# Mutating a minibinder against a Bacillales peroxiredoxin

The target is a peroxiredoxin from Bacillales.

Target sequence: MSREQAPDFCLPTLNKDQTVCLHDLRGKAVLLSFWVTWCPSCQADLPKKEVFARSLDASRFAFYTINVTGREADPDRVEPFIREHGYRFPVLLDHGRSTYDAYEISSVPTSVLINPEGRIVGRYGEETPFTDVIQDLGRLLG

Starting binder: GPLEREYRRLLREADRIFRERLSGRELRAFQRFFDRLRRRLLPGSGLEGRIEFVRFFIENAEEFARIFREQDARERAAQ

The two are predicted to dock like this:
């Protein structure tokens, strides 16, 4: 019944032309995925999440990835990495590892499902198939 | 239109695929889940988005079927 409040954030997009704040996403279910460039399972996983998210009504569901810049050897390489691989998933840049730590993430990839009221309803590590996340999303929507 | 026909074809295909893999309570639970997602997450999507949504379920049908069989087994054990 009681669910933990998701820590708020305001993070820049990859090209730094926008800022995305969690508090502005109220009313939507939100999936966040934490990753770094040197994580091969992140690369296998994130494009599938983007494809699924793109099929949905953006007014009801939001998907963002959060690159944990504080765990990158060179954070300036994130943008070239995305471009060189042709990845299309949305990227927010953590302030070092402050969001990662606030969400108590201990490994990548880790995803967090947040309900429209801003509360965490699921946490998913590397071994969790995305279909489990979608089932939880269905329960969330009532 | 051609996208509308493809969407309806994919819905029929998904229905067939899941009826082959689930039955009884399992199938009804999946159908309610699938319908709920469509009602709640697709109203603002175009036909291309709806098509991709149904394709995702078809492509992952074995995993979804396993989930709903396991859920049903847990519910029976809890009675």
């Amino acid at each position: 019944m009681s669910r933990e409040q998701a820590p708020d954030f305001c993070l820049p997009t990859l090209n730094k032309d926008q800022t995305v704040c969690l508090h502005d996403l109220r009313g939507k279910a939100v999936l966040l995925s934490f990753w770094v460039t040197w994580c091969p399972s992140c690369q296998a996983d994130l494009p599938k999440k983007e494809v699924f998210a793109r099929s949905l009504d953006a007014s009801r569901f939001a998907f963002y990835t959060i690159n944990v810049t504080g765990r990158e050897a060179d954070p300036d390489r994130v943008e070239p990495f995305i471009r060189e691989h042709g990845y299309r998933f949305p990227v927010l840049l953590d302030h070092g590892r402050s969001t990662y730590d606030a969400y108590e993430i201990s490994s990548v990839p880790t995803s967090v499902l947040i309900n429209p009221e801003g509360r965490i309803v699921g946490r998913y590590g590397e071994e969790t198939p995305f279909t489990d996340v979608i089932q939880d999303l269905g329960r969330l929507l009532g | 239109g051609p996208l509308e026909r493809e969407y309806r074809r994919l819905l029929r295909e998904a229905d067939r695929i899941f009826r082959e893999r689930l039955s009884g309570r399992e199938l009804r639970a999946f159908q309610r889940f699938f319908d709920r997602l469509r009602r709640r997450l697709l109203p603002g999507s175009g036909l291309e988005g709806r098509i991709e949504f149904v394709r995702f379920f078809i492509e992952n049908a074995e995993e979804f079927a396993r989930i709903f069989r396991e859920q049903d087994a847990r519910e029976r054990a809890a009675q």

Every structure and every effect on binding described here comes from computation, not from experiment.

## Round 1: L37→F

Binder L37, in helix 2, rests against target L137 and G138. What happens with an aromatic ring here?

Prediction: The mutant ranks far lower than its parent, the starting design, and cannot be placed reliably. Target G138 has no side chain, so the helices probably approach too closely for phenylalanine.

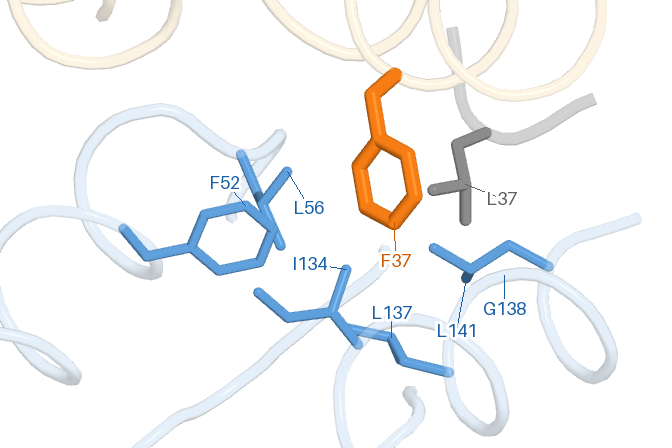
L37→F near target L137 and G138, with the old side chain gray, the new one orange and target residues blue. The close-ups each come from a single predicted structure, whose polar contacts are dashed; only those that persist from model to model count as bonds in the text.

## Round 2: R40→Q and F64→H

Binder R40, in helix 2, lies against target L141 and hydrogen-bonds through its backbone to target R60. Binder F64, in helix 3, covers target T131 and I134. How do smaller polar residues fare?

Prediction: By the model, binding is much less likely. Q40 keeps the arginine's contacts, while H64 retains only target T131. Losing hydrophobic cover over I134 may matter, but the two mutations cannot be separated.

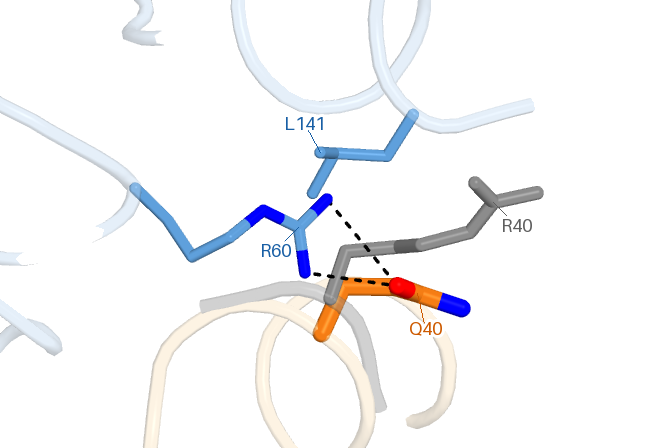
R40→Q beside target R60 and L141.

## Round 3: F53→N

Binder F53, in helix 3, nestles against target F52 and L56. Can a small amide take its place?

Prediction: The design ranks much lower, with no trustworthy binding arrangement. Asparagine is probably too short and polar to cover this greasy patch.

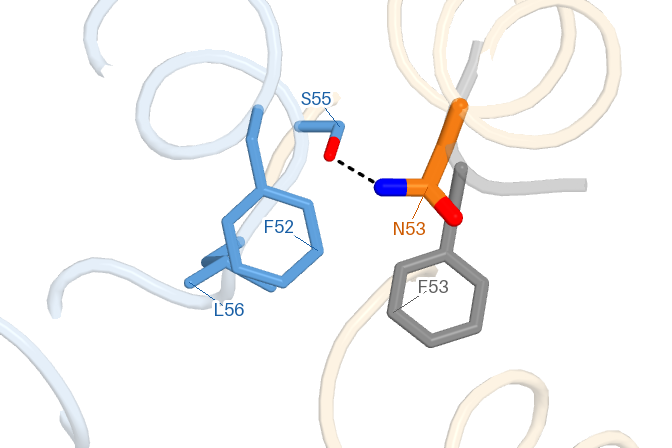
F53→N beside target F52, S55 and L56.

## Round 4: R40→L

Binder R40 meets target L141, and its bond to target R60 uses the backbone. Would a purely hydrophobic side chain serve?

Prediction: The mutant is far less likely to bind, by the model, and its position is uncertain. Leucine has the same backbone, so the arginine's reach or polar tip may be what is missed.

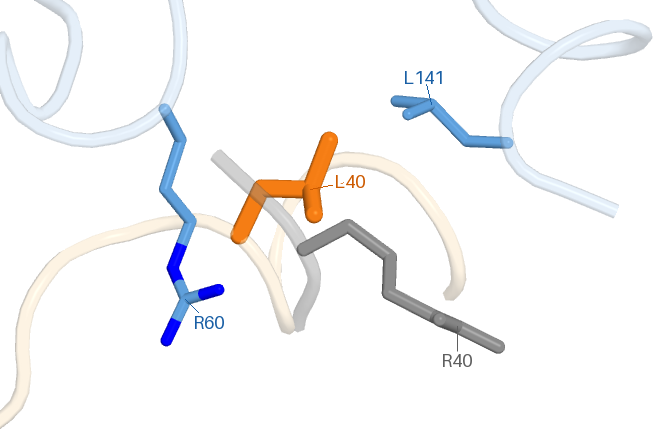
R40→L near target R60 and L141, with the variant laid onto the parent's pose.

## Round 5: R36→A and F57→L

Binder R36, in helix 2, hydrogen-bonds to the backbone of target G138 and touches target G142. Binder F57, in helix 3, only grazes target F52 and I134. What if both shrink?

Prediction: The pair ranks far below the parent and finds no convincing fit. Alanine cannot make the arginine's hydrogen bond, and leucine may support the binder's core less well; either could be responsible.

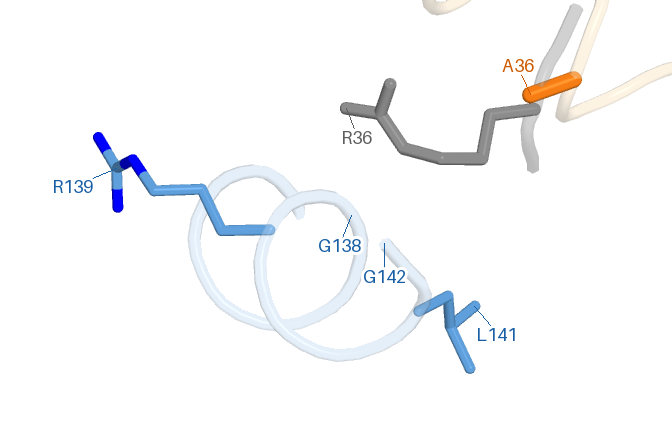
R36→A near target G138 and G142, with the variant laid onto the parent's pose.

## Round 6: E52→D

Binder E52, in helix 3, just brushes target S55. Does shortening it by one carbon matter?

Prediction: The mutant ranks higher and becomes the parent. D52 keeps the negative charge and the same faint touch on target S55, so the contacts do not explain the gain.

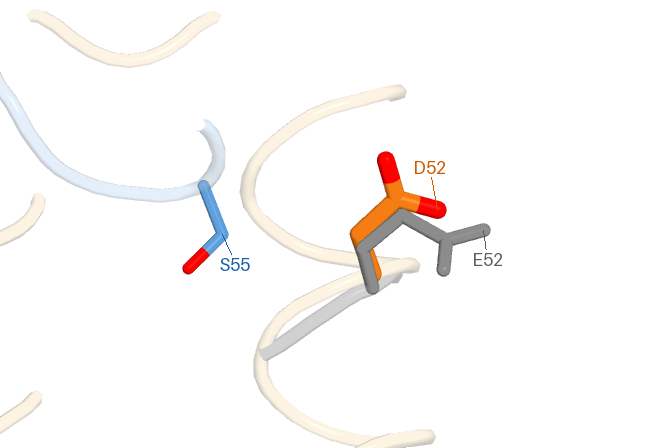
E52→D beside target S55.

## Round 7: E63→V

Binder E63, in helix 3, leans on target T131 and hydrogen-bonds to it. What does a branched, nonpolar residue do here?

Prediction: Binding becomes much less likely in the model. V63 still touches target T131 without the hydrogen bond, while binder P43 loses target R60 and binder I67 loses target D132. Valine is a poor helix former and may also be unsuited to this polar edge.

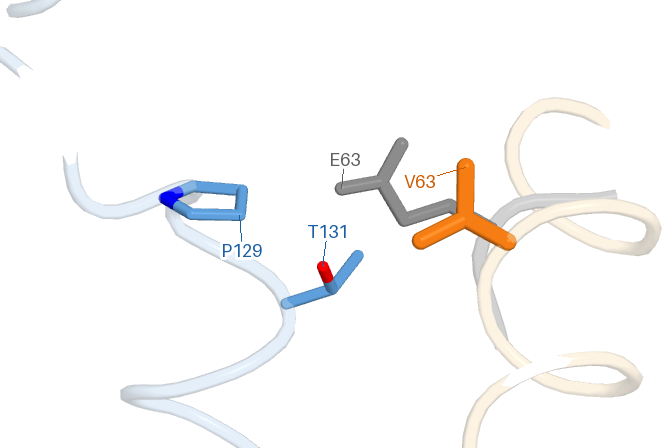
E63→V beside target P129 and T131.

## Round 8: N60→L and F68→Q

Both sit in helix 3. Binder N60 hydrogen-bonds to target K48 and touches target T131, while binder F68 skims target Q135. What if one turns nonpolar and the other polar?

Prediction: The design falls far lower in rank, and no dependable complex emerges. Leucine cannot bond to the lysine, and glutamine removes a ring that may brace the binder, but their shares are unknown.

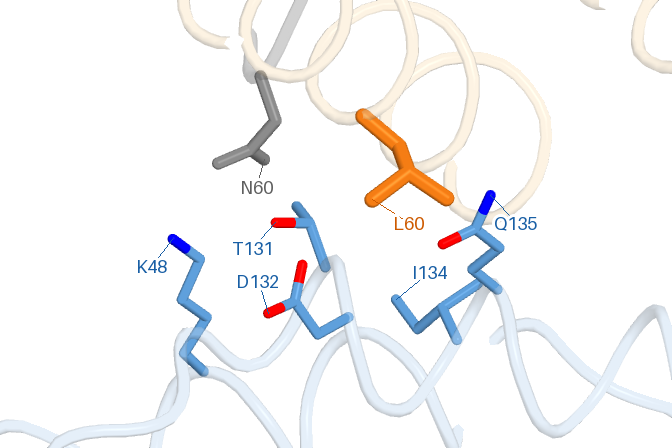
N60→L near target K48 and T131, with the variant laid onto the parent's pose.

## Round 9: R36→Q and F53→S

Binder R36 touches target G142, and binder F53 covers target F52 and L56. Can glutamine and serine stand in?

Prediction: This mutant is much less likely to bind, by the model, and it docks differently. Q36 now meets target T131, while S53 hydrogen-bonds to target S55 and the backbone of target V51. As in round 3, a polar residue at 53 probably cannot replace the ring, though Q36 may contribute.

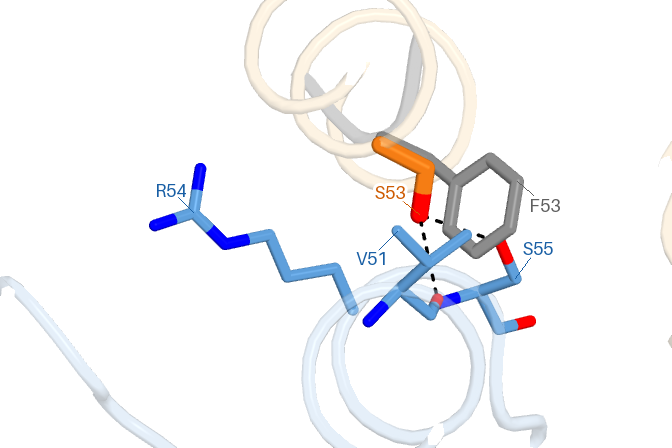
F53→S near target V51, R54 and S55, with the old binder laid onto the new pose.

## Round 10: L41→A and Q71→N

Binder L41, in helix 2, sits among target L56, L137 and L141, with a backbone hydrogen bond to target D57. Binder Q71, in helix 3, hydrogen-bonds to target Q135. What follows from shortening both?

Prediction: The result ranks far lower. A41 keeps target L56 and the backbone bond but loses the other leucines, and N71 hardly reaches target Q135. Binder L37 also loses target L137, and binder I67 loses target Q135. The interface seems to loosen at both sites.

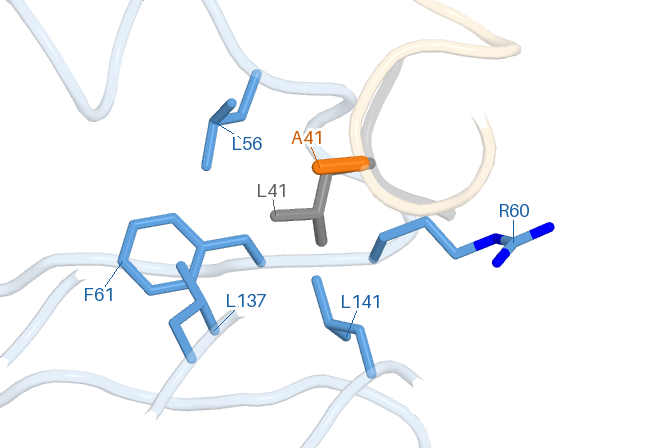
L41→A among target L56, L137 and L141.

## Round 11: G46→S and E63→D

Binder G46, in the loop between helices 2 and 3, makes no lasting target contact. Binder E63 touches and hydrogen-bonds to target T131. How do a serine and a shorter acid fare together?

Prediction: The pair is more likely to bind, by the model, and both mutations join D52 in the new parent. S46 makes no steady contact, D63 touches target T131 without the hydrogen bond, and binder S45 loses its bond to target D57's backbone. The contacts do not explain the gain, and neither mutation can claim it alone. The bond to T131 appears dispensable, so valine's trouble in round 7 may lie in its shape or missing charge.

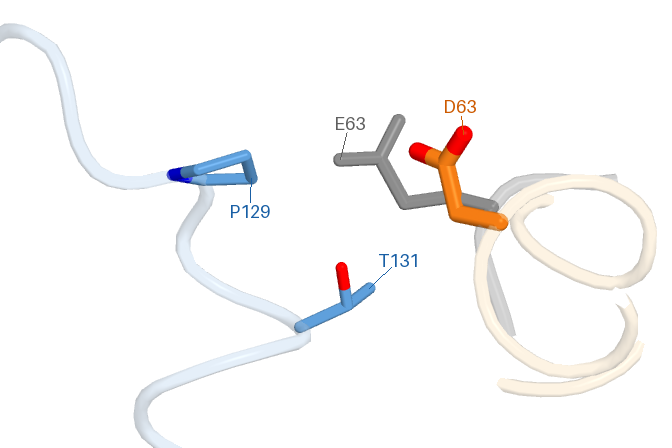
E63→D beside target P129 and T131.

## Round 12: R39→P and I67→W

Binder R39, in helix 2, lightly touches target R60. Binder I67, in helix 3, fits against target T131, D132 and Q135. What do proline and tryptophan bring?

Prediction: The design ranks much lower, and its placement is unreliable. Proline lacks the backbone hydrogen a helix needs, and tryptophan may crowd the target; either could suffice.

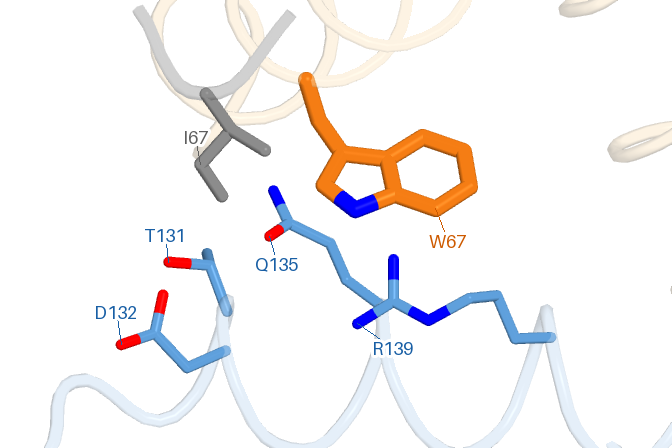
I67→W near target T131, D132, Q135 and R139.

## Round 13: F68→E

Binder F68 makes only glancing contact with target Q135. Can this position carry a charge?

Prediction: The mutant is less likely to bind, by the model. E68 still grazes target Q135, and binder S45 regains its bond to target D57. However, binder R36 and Q71 lose their hydrogen bonds to target G138 and Q135, respectively. The ring may help hold those residues in position.

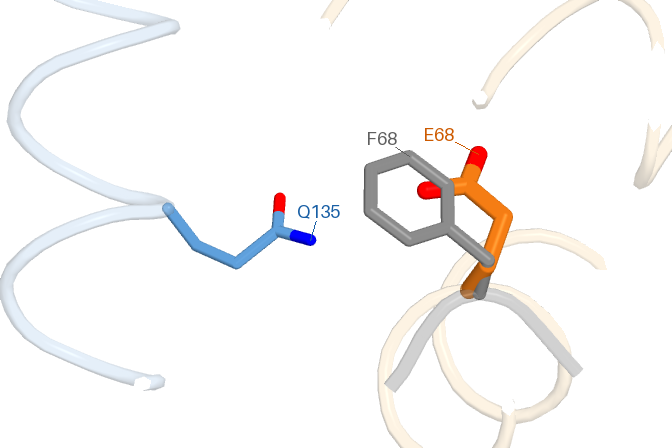
F68→E beside target Q135.

## Round 14: L37→F and S45→H

Binder L37 now rests on target G138. Binder S45, in the loop, touches target L56 and hydrogen-bonds to the backbone of target S55. What happens with rings at both sites?

Prediction: The pair ranks far below the parent, without a credible docked structure. L37→F alone did the same in round 1, so crowding there could be enough, leaving the histidine's effect unknown.

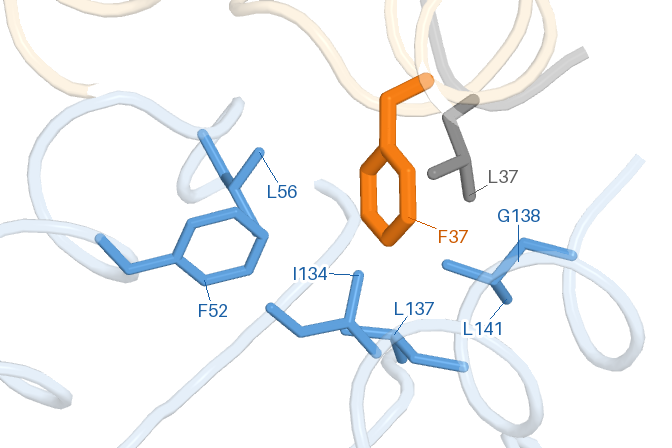
L37→F near target L137, G138 and L141.

## Round 15: R40→K and L41→F

Binder R40 lies along target L141 and bonds to its backbone; it also makes a backbone bond to target R60, whose like charge is close. Binder L41 sits among target L56, L137 and L141. How do lysine and phenylalanine compare?

Prediction: The design ranks lower. F41 keeps the leucine's contacts and adds target A29, R60 and F61. K40 keeps target L141 but loses the bond to target R60 and the charge proximity, and binder P43 loses R60 too. The ring may displace that arginine, though the lysine could also be responsible. More contacts need not mean a better fit.

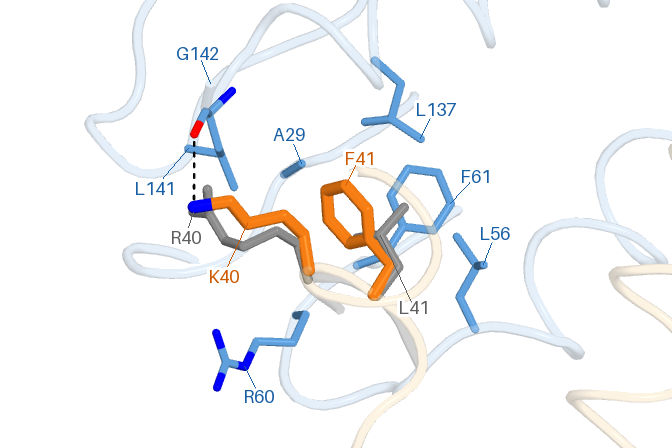
L41→F and R40→K near target A29, L56, R60, F61, L137 and L141.

## Round 16: P43→Q

Binder P43, in the loop, presses against target R60. What about a side chain able to hydrogen-bond?

Prediction: By the model, the mutant is far less likely to bind. Yet Q43 hydrogen-bonds to target R60, binder S45 regains its bond to target D57, and binder R40 no longer has R60's like charge nearby. These contacts do not explain the drop; proline's rigidity may be what shapes the loop.

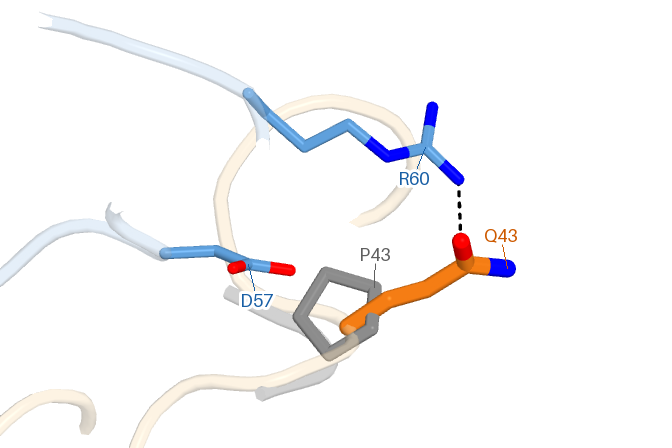
P43→Q beside target D57 and R60.

## Round 17: F57→M

Binder F57 has only marginal contact with target F52 and I134. Will a flexible hydrophobic residue do?

Prediction: It ranks much lower, and the model cannot settle on a complex. With so little target contact to lose, the ring probably supports the binder's own fold, which would also fit the leucine result in round 5.

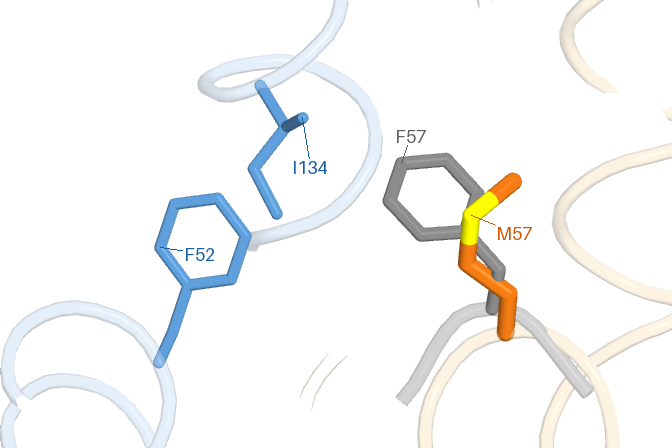
F57→M near target F52 and I134, with the variant laid onto the parent's pose.

## Round 18: F56→A

Binder F56, in helix 3, lies against target F52, F130 and I134. What happens when it is cut back to a methyl group?

Prediction: Binding is far less likely, by the model. A56 scarcely reaches target F52 and loses the rest, probably leaving a gap in the hydrophobic center of the interface.

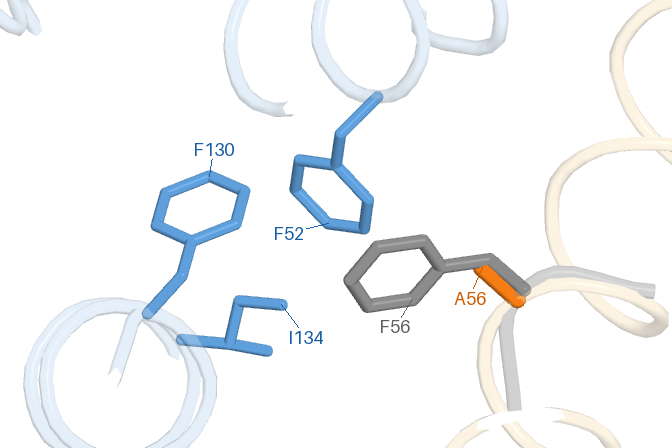
F56→A near target F52, F130 and I134.

## The final design

The best design is the parent from round 11, carrying G46→S, E52→D and E63→D. It ranks far higher than the start, and its interface is predicted with confidence.

Final binder: GPLEREYRRLLREADRIFRERLSGRELRAFQRFFDRLRRRLLPGSSLEGRIDFVRFFIENAEDFARIFREQDARERAAQ

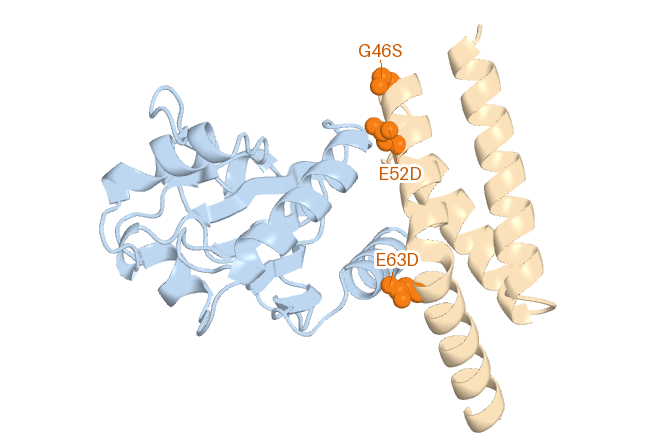
The final complex, with the target pale blue, the binder pale orange and side chains that differ from the start as orange spheres.

## What does this target want from a binder?

The predictions favor a closely fitted hydrophobic center. Binder F53 and F56 cover target F52, L56, F130 and I134, and binder L41 sits among target L56, L137 and L141. Binder L37 suits the tight approach to target G138. Binder F33, F64 and I67 extend the cover along the target helix around I134, though none is tested alone.

Around that center, the predictions favor arginine at binder 40, proline at 43, and phenylalanine at 57 and 68, where the rings probably act as supports. Binder R36, S45 and Q71 supply hydrogen bonds to target G138, S55 and Q135, respectively. The gains come at the margins, from aspartate at binder 52 and from serine at 46 together with aspartate at 63.

The predictions argue against shrinking the central aromatics, placing a ring at binder 37, and putting leucine at 40 or valine at 63. An extra contact or hydrogen bond is not, by itself, a reason to expect stronger binding.